# A nanobody meets a diphosphokinase, one substitution at a time

We begin with a nanobody of 118 residues that has no settled place on its target: the predictions cannot say with confidence how it sits. That target is 2-amino-4-hydroxy-6-hydroxymethyldihydropteridine diphosphokinase from Chloroflexota, and the sequence we use may be a single domain of it.

Here is the target: MIAYLSIGTNTNHRANIEAALNLLRQQVTVTAVSDIHEFADHRGGALVYWNLAVAIETDLTQEALKRDVLRQIERTLGRDRSSELVTIDLDIVMFDGKSTPDIELDHVAIPLAEIMPSS

And here is our starting nanobody: QVKLEESGGGLVQAGGSLRLSCAASGRTDDLFAMGWFRQTPGKERELVAAINLRRGSTHYADSVKGRFTISRDNAKSTVYLQMNSLKPEDTAVYYCAALDRETLSLYWGPGTQVTVSS

Predicted complex (target, then binder):
Amino acid sequence: MIAYLSIGTNTNHRANIEAALNLLRQQVTVTAVSDIHEFADHRGGALVYWNLAVAIETDLTQEALKRDVLRQIERTLGRDRSSELVTIDLDIVMFDGKSTPDIELDHVAIPLAEIMPSS
Amino acid sequence: QVKLEESGGGLVQAGGSLRLSCAASGRTDDLFAMGWFRQTPGKERELVAAINLRRGSTHYADSVKGRFTISRDNAKSTVYLQMNSLKPEDTAVYYCAALDRETLSLYWGPGTQVTVSS
Repeated sequence: MIAYLSIGTNTNHRANIEAALNLLRQQVTVTAVSDIHEFADHRGGALVYWNLAVAIETDLTQEALKRDVLRQIERTLGRDRSSELVTIDLDIVMFDGKSTPDIELDHVAIPLAEIMPSS
Repeated sequence: QVKLEESGGGLVQAGGSLRLSCAASGRTDDLFAMGWFRQTPGKERELVAAINLRRGSTHYADSVKGRFTISRDNAKSTVYLQMNSLKPEDTAVYYCAALDRETLSLYWGPGTQVTVSS
């Protein structure tokens, strides 16, 4: 199955993205990685986000990928959901040809366009 | 299907301006993002500018911020790239791209050459 992930951070940007990609590659086959793009916080916060998109191949279900891989990476990198700091955020935005509404957000759509196959 | 066609490329002296157009035809109602990429020989395509067709927000590569402006004419399914203060390093083939929410497909135009002379 093919999945597309959106990855973002608003602190220690390069180190957190590199650590997240290294951890992700230990768990799933990464087939494409977009360039990193800078965005303002879409919710109006002051901290700048760096975002990218990643394509992966996996035999995991969508729920298992989220629970056992993505949330574990966020925990390993110290994501504190009560803080305005986002060390890392990894979201599934497309799984097996089905997208979420978040695909229309700028910080998701723009990096994703770099790695999606041409039709 | 969606079809994209660029126009407006050409030769211009450094410091000059060009305006690129990208017309989308076919099933355009579900396009949610459009943008411009560019490519020089031997390099990967890089994002230049993008526009969210639902929200109107724009995004630019650092190398073009303040010089390039992306816009859309919703009535004509057309996006534009106004390129001001052009530099020789802006020389590339410029490609229009579009994302379709329903098919989740990325469409590309055939590209238009922009050449900026010193």

All structures here are computed, and every effect rests on a model's assessment of the interface rather than on a measurement. At each step, a script makes a substitution in the best design so far, which we call the parent. Residues are numbered sequentially along each chain, without an antibody numbering scheme.

## 1. Phe32Leu

Let's start in the nanobody's first binding loop, CDR1, where Phe32Leu trades an aromatic ring for a smaller, branched hydrocarbon. With no reliable pose, we cannot say what the ring touches. Predicted affinity is about the same, so we keep the parent. The variant's placement is uncertain too.

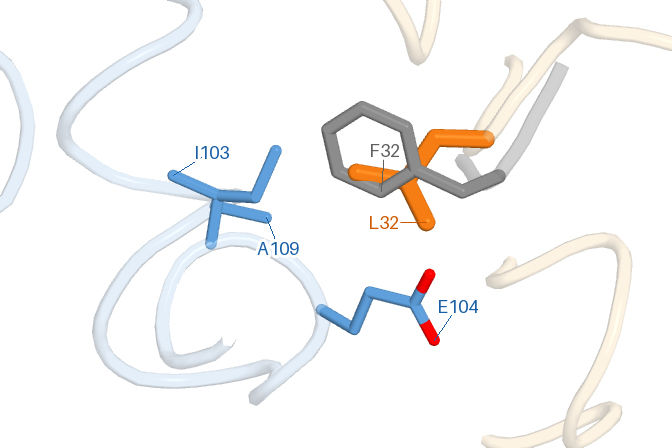
Phe32Leu up close, with the old side chain in gray, the new one in orange, and target residues Ile103, Glu104 and Ala109 in blue. Each close-up shows one of several predicted models, with close polar atoms joined by dashes; a bond that most other predictions lack is treated as absent in the text.

## 2. Leu99Tyr

In CDR3, Leu99Tyr replaces a leucine whose partners are unknown with a ring bearing a hydroxyl. This is predicted to weaken binding. Size and polarity both change, and without a trustworthy structure this step cannot separate their effects.

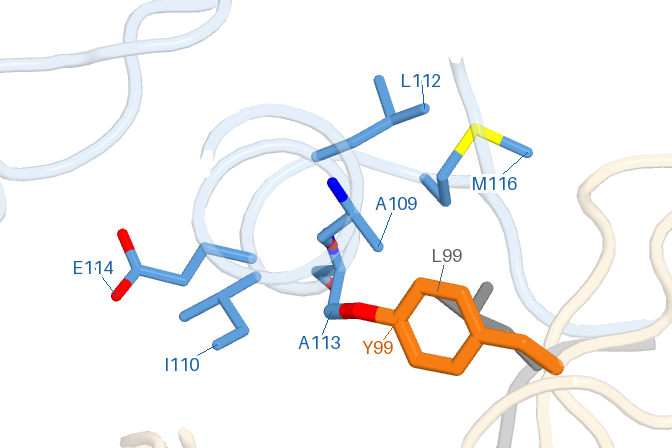
Leu99Tyr, shown with target residues including Ala109, Leu112, Ala113 and Met116.

## 3. Leu106Asn

Further along CDR3, Leu106Asn puts a polar amide in place of a hydrocarbon of similar size. Predicted affinity is lower. We might infer that this position prefers a nonpolar side chain, although neither design is placed well enough to show why.

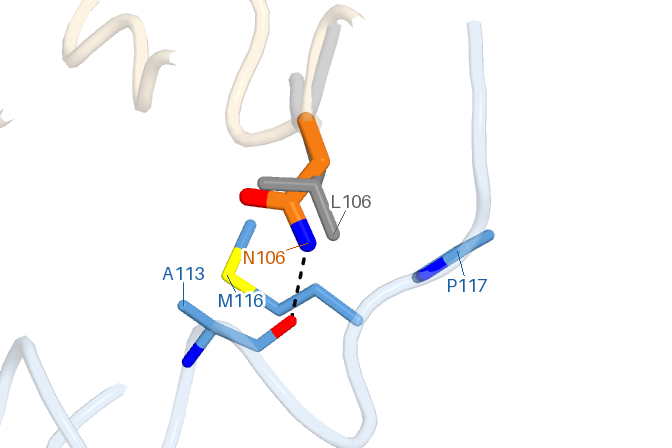
Leu106Asn beside Ala113, Met116 and Pro117 of the target.

## 4. Ser57Tyr

Now we visit CDR2, where Ser57Tyr keeps a hydroxyl but carries it much farther from the backbone. The substitution is predicted to weaken binding. Perhaps the ring is too bulky here, but we have no dependable contacts to check that against.

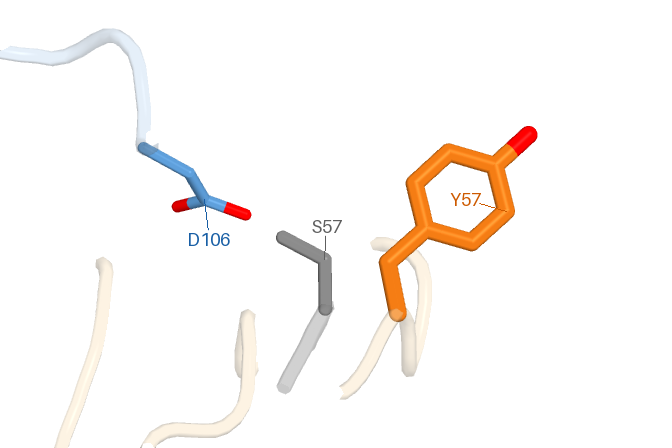
Ser57Tyr and the target's Asp106.

## 5. Arg101His

Back in CDR3, Arg101His exchanges a long, positively charged side chain for a shorter ring that is mostly uncharged at neutral pH. Predicted affinity falls. Lost charge or lost reach could be responsible, though the pose remains unresolved.

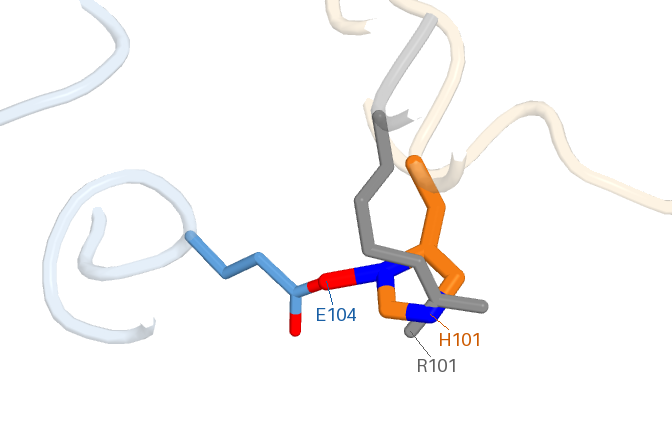
Arg101His, drawn with target Glu104.

## 6. Tyr107Phe

Tyr107Phe, also in CDR3, removes a hydroxyl and leaves the ring intact. Predicted binding is essentially unchanged, and the parent stays. The hydroxyl seems to matter little in a design that has no clear seat on the target.

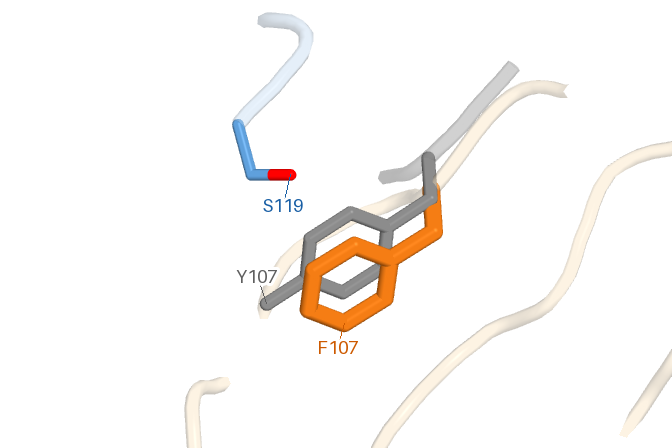
Tyr107Phe next to target Ser119.

## 7. Phe32His

We return to CDR1 with Phe32His, which keeps a flat ring but makes it smaller and more polar. Predicted affinity is lower, again without a credible pose. Since leucine is tolerated here, nonpolar character may count for more than having a ring.

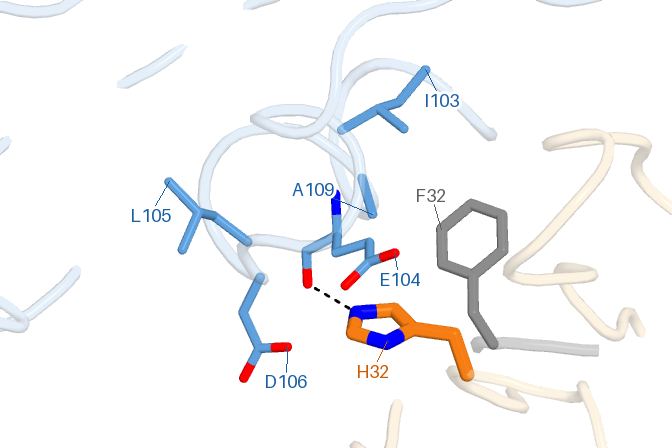
Phe32His with target residues Ile103, Glu104, Leu105, Asp106 and Ala109.

## 8. Leu104Gln

Leu104Gln gives CDR3 a flexible amide where it has a nonpolar branch. Predicted affinity hardly moves, so we leave the substitution behind. We cannot assign contacts to either residue, but this position appears to accept some polarity.

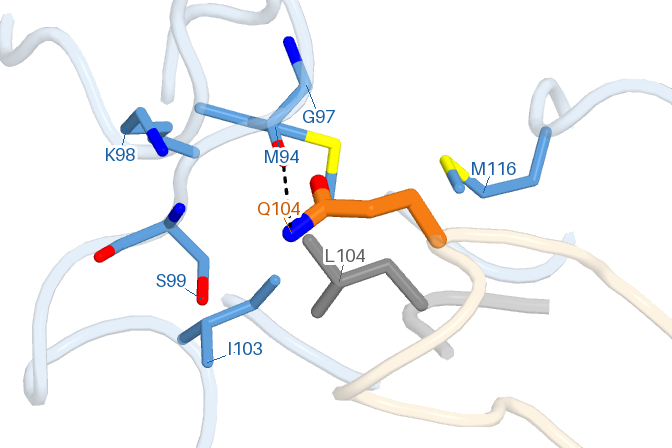
Leu104Gln among target residues including Met94, Ser99, Ile103 and Met116.

## 9. His59Leu

In CDR2, His59Leu replaces a ring that can form hydrogen bonds with a side chain that cannot. Binding is predicted to weaken. The histidine's shape or its nitrogens may be useful, though both placements are too doubtful to tell us which.

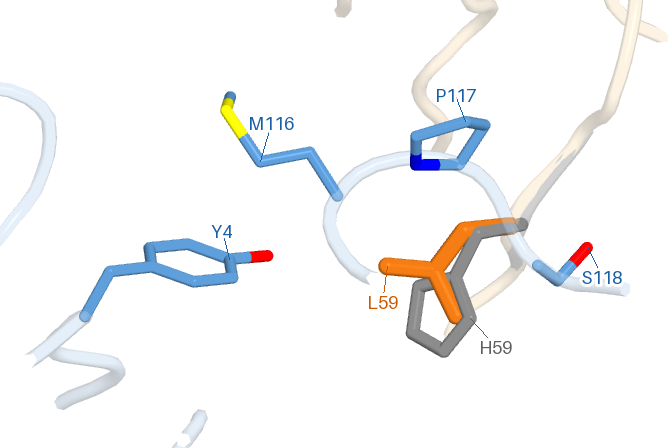
His59Leu, with the old binder laid onto the new pose and target residues Tyr4, Met116, Pro117 and Ser118 drawn.

## 10. Leu106Pro

Leu106Pro restricts the CDR3 backbone and removes its amide hydrogen at this position. Predicted affinity stays level with that of the parent, which we retain. The pose is still uncertain, but proline is largely nonpolar, which may be why it is tolerated where asparagine is not.

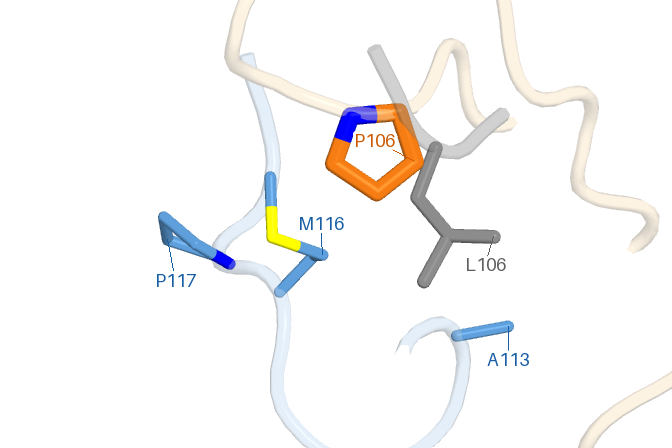
Leu106Pro alongside target Ala113, Met116 and Pro117.

## 11. Ser57Ile

Ser57Ile swaps a small polar residue in CDR2 for a branched, nonpolar one. This is predicted to weaken binding. There are no reliable contacts to consult, but isoleucine and tyrosine both fare worse than serine, suggesting that small size is valuable here.

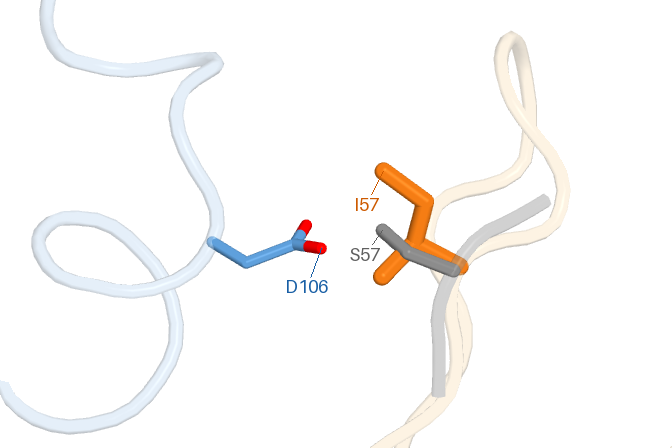
Ser57Ile, shown with Asp106 of the target.

## 12. Ala33Val

Ala33Val adds two methyl groups to a small CDR1 residue whose partners in the parent are unknown. Predicted affinity is far higher, and this design becomes our new parent.

We now have a pose we can interpret. Yet Val33 only grazes the target's Ala109, so its direct contact does not explain an effect this large. Valine might brace the neighboring loops in a shape that suits the target, but that is conjecture.

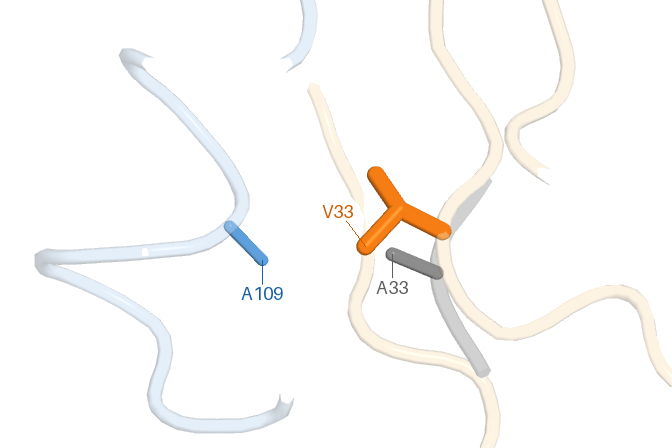
Ala33Val beside target Ala109.

## 13. Leu104Trp

With Val33 in place, we try Leu104Trp in CDR3. The parent's leucine rests against target Met94, and tryptophan offers a much broader surface. Predicted affinity is about the same, so leucine stays.

The tryptophan keeps Met94 and also reaches target Ile103, Leu112 and Met116. Elsewhere, though, binder Leu47 loses contact with target Glu114, binder Asn52 loses its hydrogen bond to the backbone of target Glu104, and binder Arg101 stops packing against that glutamate. The local gains and the losses elsewhere may cancel, which is a reason to inspect the whole interface after any substitution.

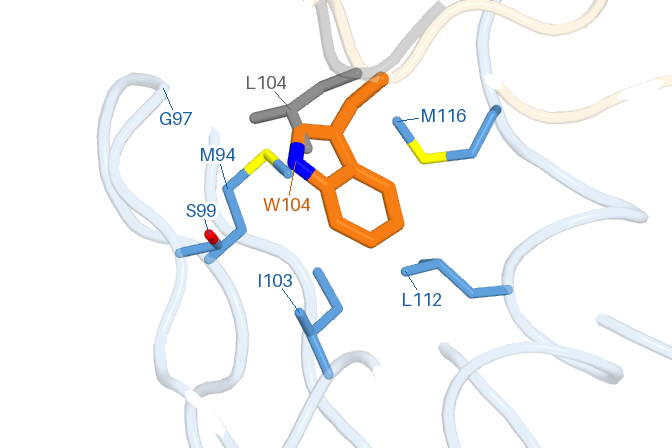
Leu104Trp with target residues including Met94, Ile103, Leu112 and Met116.

## 14. Phe32Pro

Phe32Pro replaces a CDR1 ring that lies against target Glu104 and Ala109. The substitution is predicted to weaken binding greatly, and we keep the parent.

Proline still meets Glu104 but no longer reaches Ala109. The binder's Val33 and Leu99 now pack against that alanine and its Leu104 meets target Lys98, while its Leu47 parts from target Glu114. Recall that leucine at position 32 is tolerated in the starting design. Losing the aromatic ring is therefore probably only part of the story, and proline may also distort the loop right beside Val33.

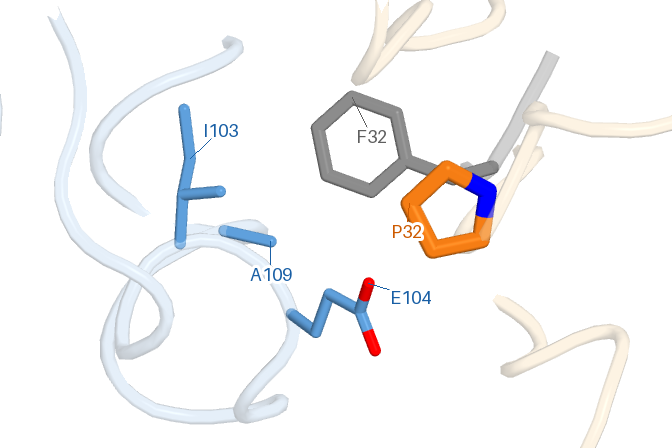
Phe32Pro, drawn with target Ile103, Glu104 and Ala109.

## 15. Leu106Met

Leu106Met makes a nonpolar CDR3 side chain longer and unbranched. In the parent, the leucine touches target Ala113, and its backbone hydrogen-bonds to the backbone of target Ser119. The substitution is predicted to strengthen binding, and we carry it forward with Val33.

Methionine preserves those interactions, adds packing against target Met116 and gains a backbone-to-backbone hydrogen bond with target Pro117. Nearby, binder Ser105 now touches target Ser119, while binder Trp108 loses its packing against target Ser118. A flexible, nonpolar side chain plausibly lets this stretch settle closer to the target. That would fit the earlier steps, where nonpolar proline is tolerated and polar asparagine is disfavored.

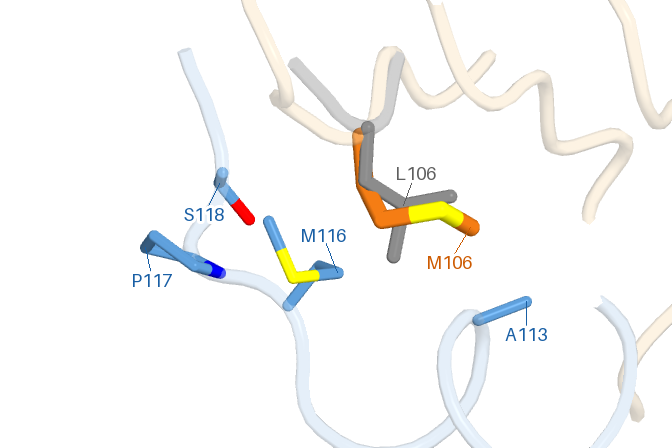
Leu106Met beside target Ala113, Met116, Pro117 and Ser118.

## 16. Tyr107Phe

Tyr107Phe comes up again, now in a parent where the tyrosine leans against target Ser119. Predicted binding shows no appreciable change, and tyrosine stays. Phenylalanine makes the same contact, so in this parent the ring appears sufficient without its hydroxyl.

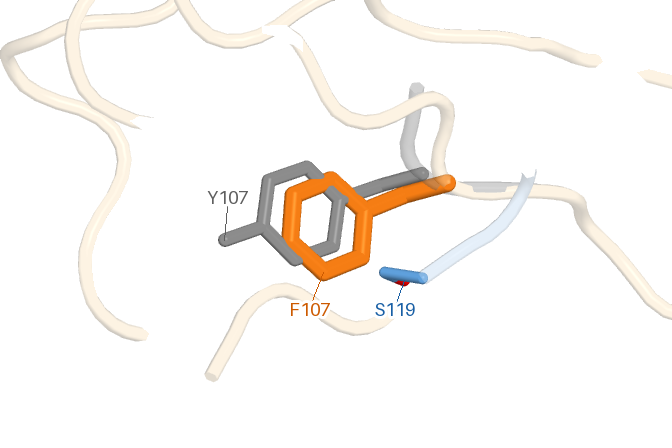
Tyr107Phe and the target's Ser119.

## 17. Arg101Tyr

Arg101Tyr puts a neutral aromatic residue into CDR3. The arginine it replaces hydrogen-bonds to target Ser99, lies along target Ile103 and Glu104, and forms a salt bridge with that glutamate. Predicted affinity is lower, so the parent stands.

Tyrosine finds no lasting contact with the target, and binder Leu99 also loses touch with target Ala113. Together with the histidine result, this suggests that the site favors arginine's combination of length and positive charge, which neither ring supplies.

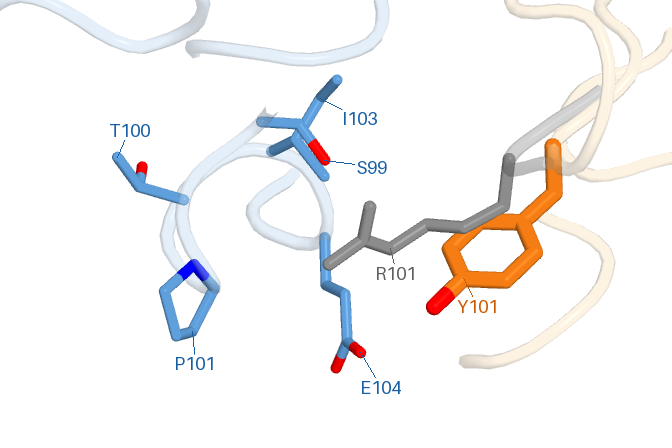
Arg101Tyr with target residues Ser99, Thr100, Pro101, Ile103 and Glu104.

## 18. Leu99Phe

Leu99Phe enlarges a CDR3 side chain that sits against target Ala113 and Met116. Predicted affinity is higher, and we keep the substitution.

The phenyl ring holds on to those partners and extends to target Leu112. Elsewhere, binder Tyr107 gains a hydrogen bond to target Ser119, and binder Phe32 loses a contact with target Ile103. The ring probably covers this nonpolar patch more fully. Why, then, does tyrosine fare worse in step 2? Its hydroxyl may be costly to bury, but that step also uses a different parent, so we cannot blame the hydroxyl alone.

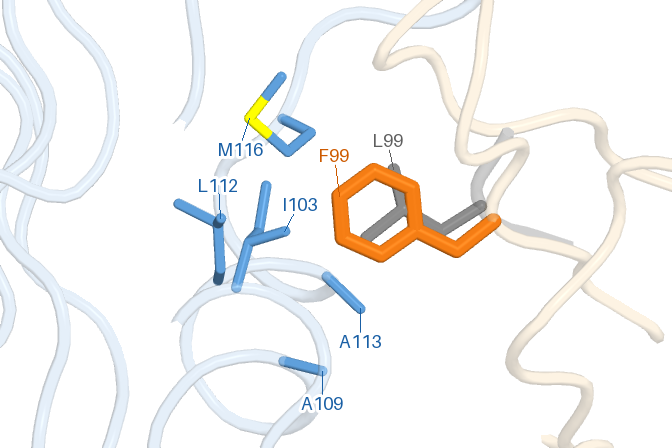
Leu99Phe among target Ile103, Ala109, Leu112, Ala113 and Met116.

## What this target wants from a binder

Our best design carries Ala33Val, Leu106Met and Leu99Phe. Its predicted affinity is far higher than that of the starting nanobody, and its interface is modelled with confidence.

Here is its sequence: QVKLEESGGGLVQAGGSLRLSCAASGRTDDLFVMGWFRQTPGKERELVAAINLRRGSTHYADSVKGRFTISRDNAKSTVYLQMNSLKPEDTAVYYCAAFDRETLSMYWGPGTQVTVSS

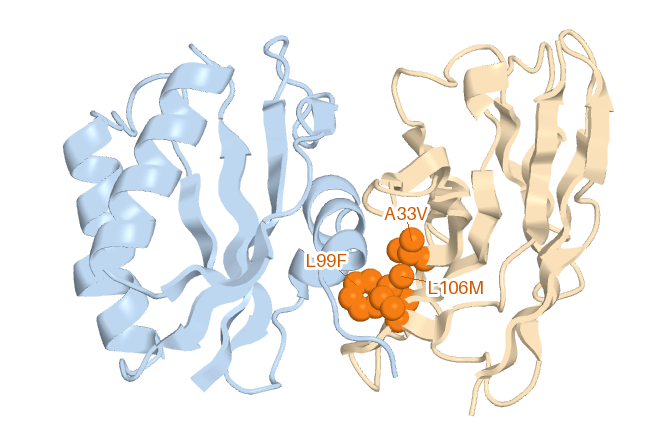
The whole final complex, with the target in pale blue, the binder in pale orange, and the side chains changed by Ala33Val, Leu99Phe and Leu106Met as orange spheres.

First, the predictions favor nonpolar cover for the target's Leu112, Ala113 and Met116, supplied by the binder's aromatic Phe99 and flexible Met106. Beside that patch, hydrogen bonds hold the end of the target chain: the binder's Met106 backbone pairs with Pro117 and Ser119, its Tyr107 bonds to Ser119, and its Trp108 bonds to Ser118.

Second, they favor positive and polar partners for the target's acidic residues. Binder Arg101 and Arg54 form salt bridges with target Glu104, while binder Asn52 and the small Ser57 hydrogen-bond to target Asp106. Binder His59 offers a polar ring, bonding to target His37 and resting against it and target Phe39 and Ile110. Of these binder positions, 52 and 54 go untested, so their roles rest on the modelled structure alone. The same holds for framework Phe37 and Leu47, which meet target Glu114 and His37, respectively.

Third, in CDR1 they favor valine at 33, which brings the largest predicted gain despite its faint contact, and a sizeable nonpolar residue at 32, facing target Glu104 and Ala109.

As for what to avoid in the binder, the predictions argue most strongly against proline at 32, and also against trading Arg101 for histidine or tyrosine. With less certainty, because the poses are unresolved, they disfavor histidine at 32, bulky residues at 57, leucine at 59, tyrosine at 99 and asparagine at 106. Extra bulk at 104 brings no predicted benefit, so a larger side chain seems worthwhile only when the rest of the interface can largely keep its hold.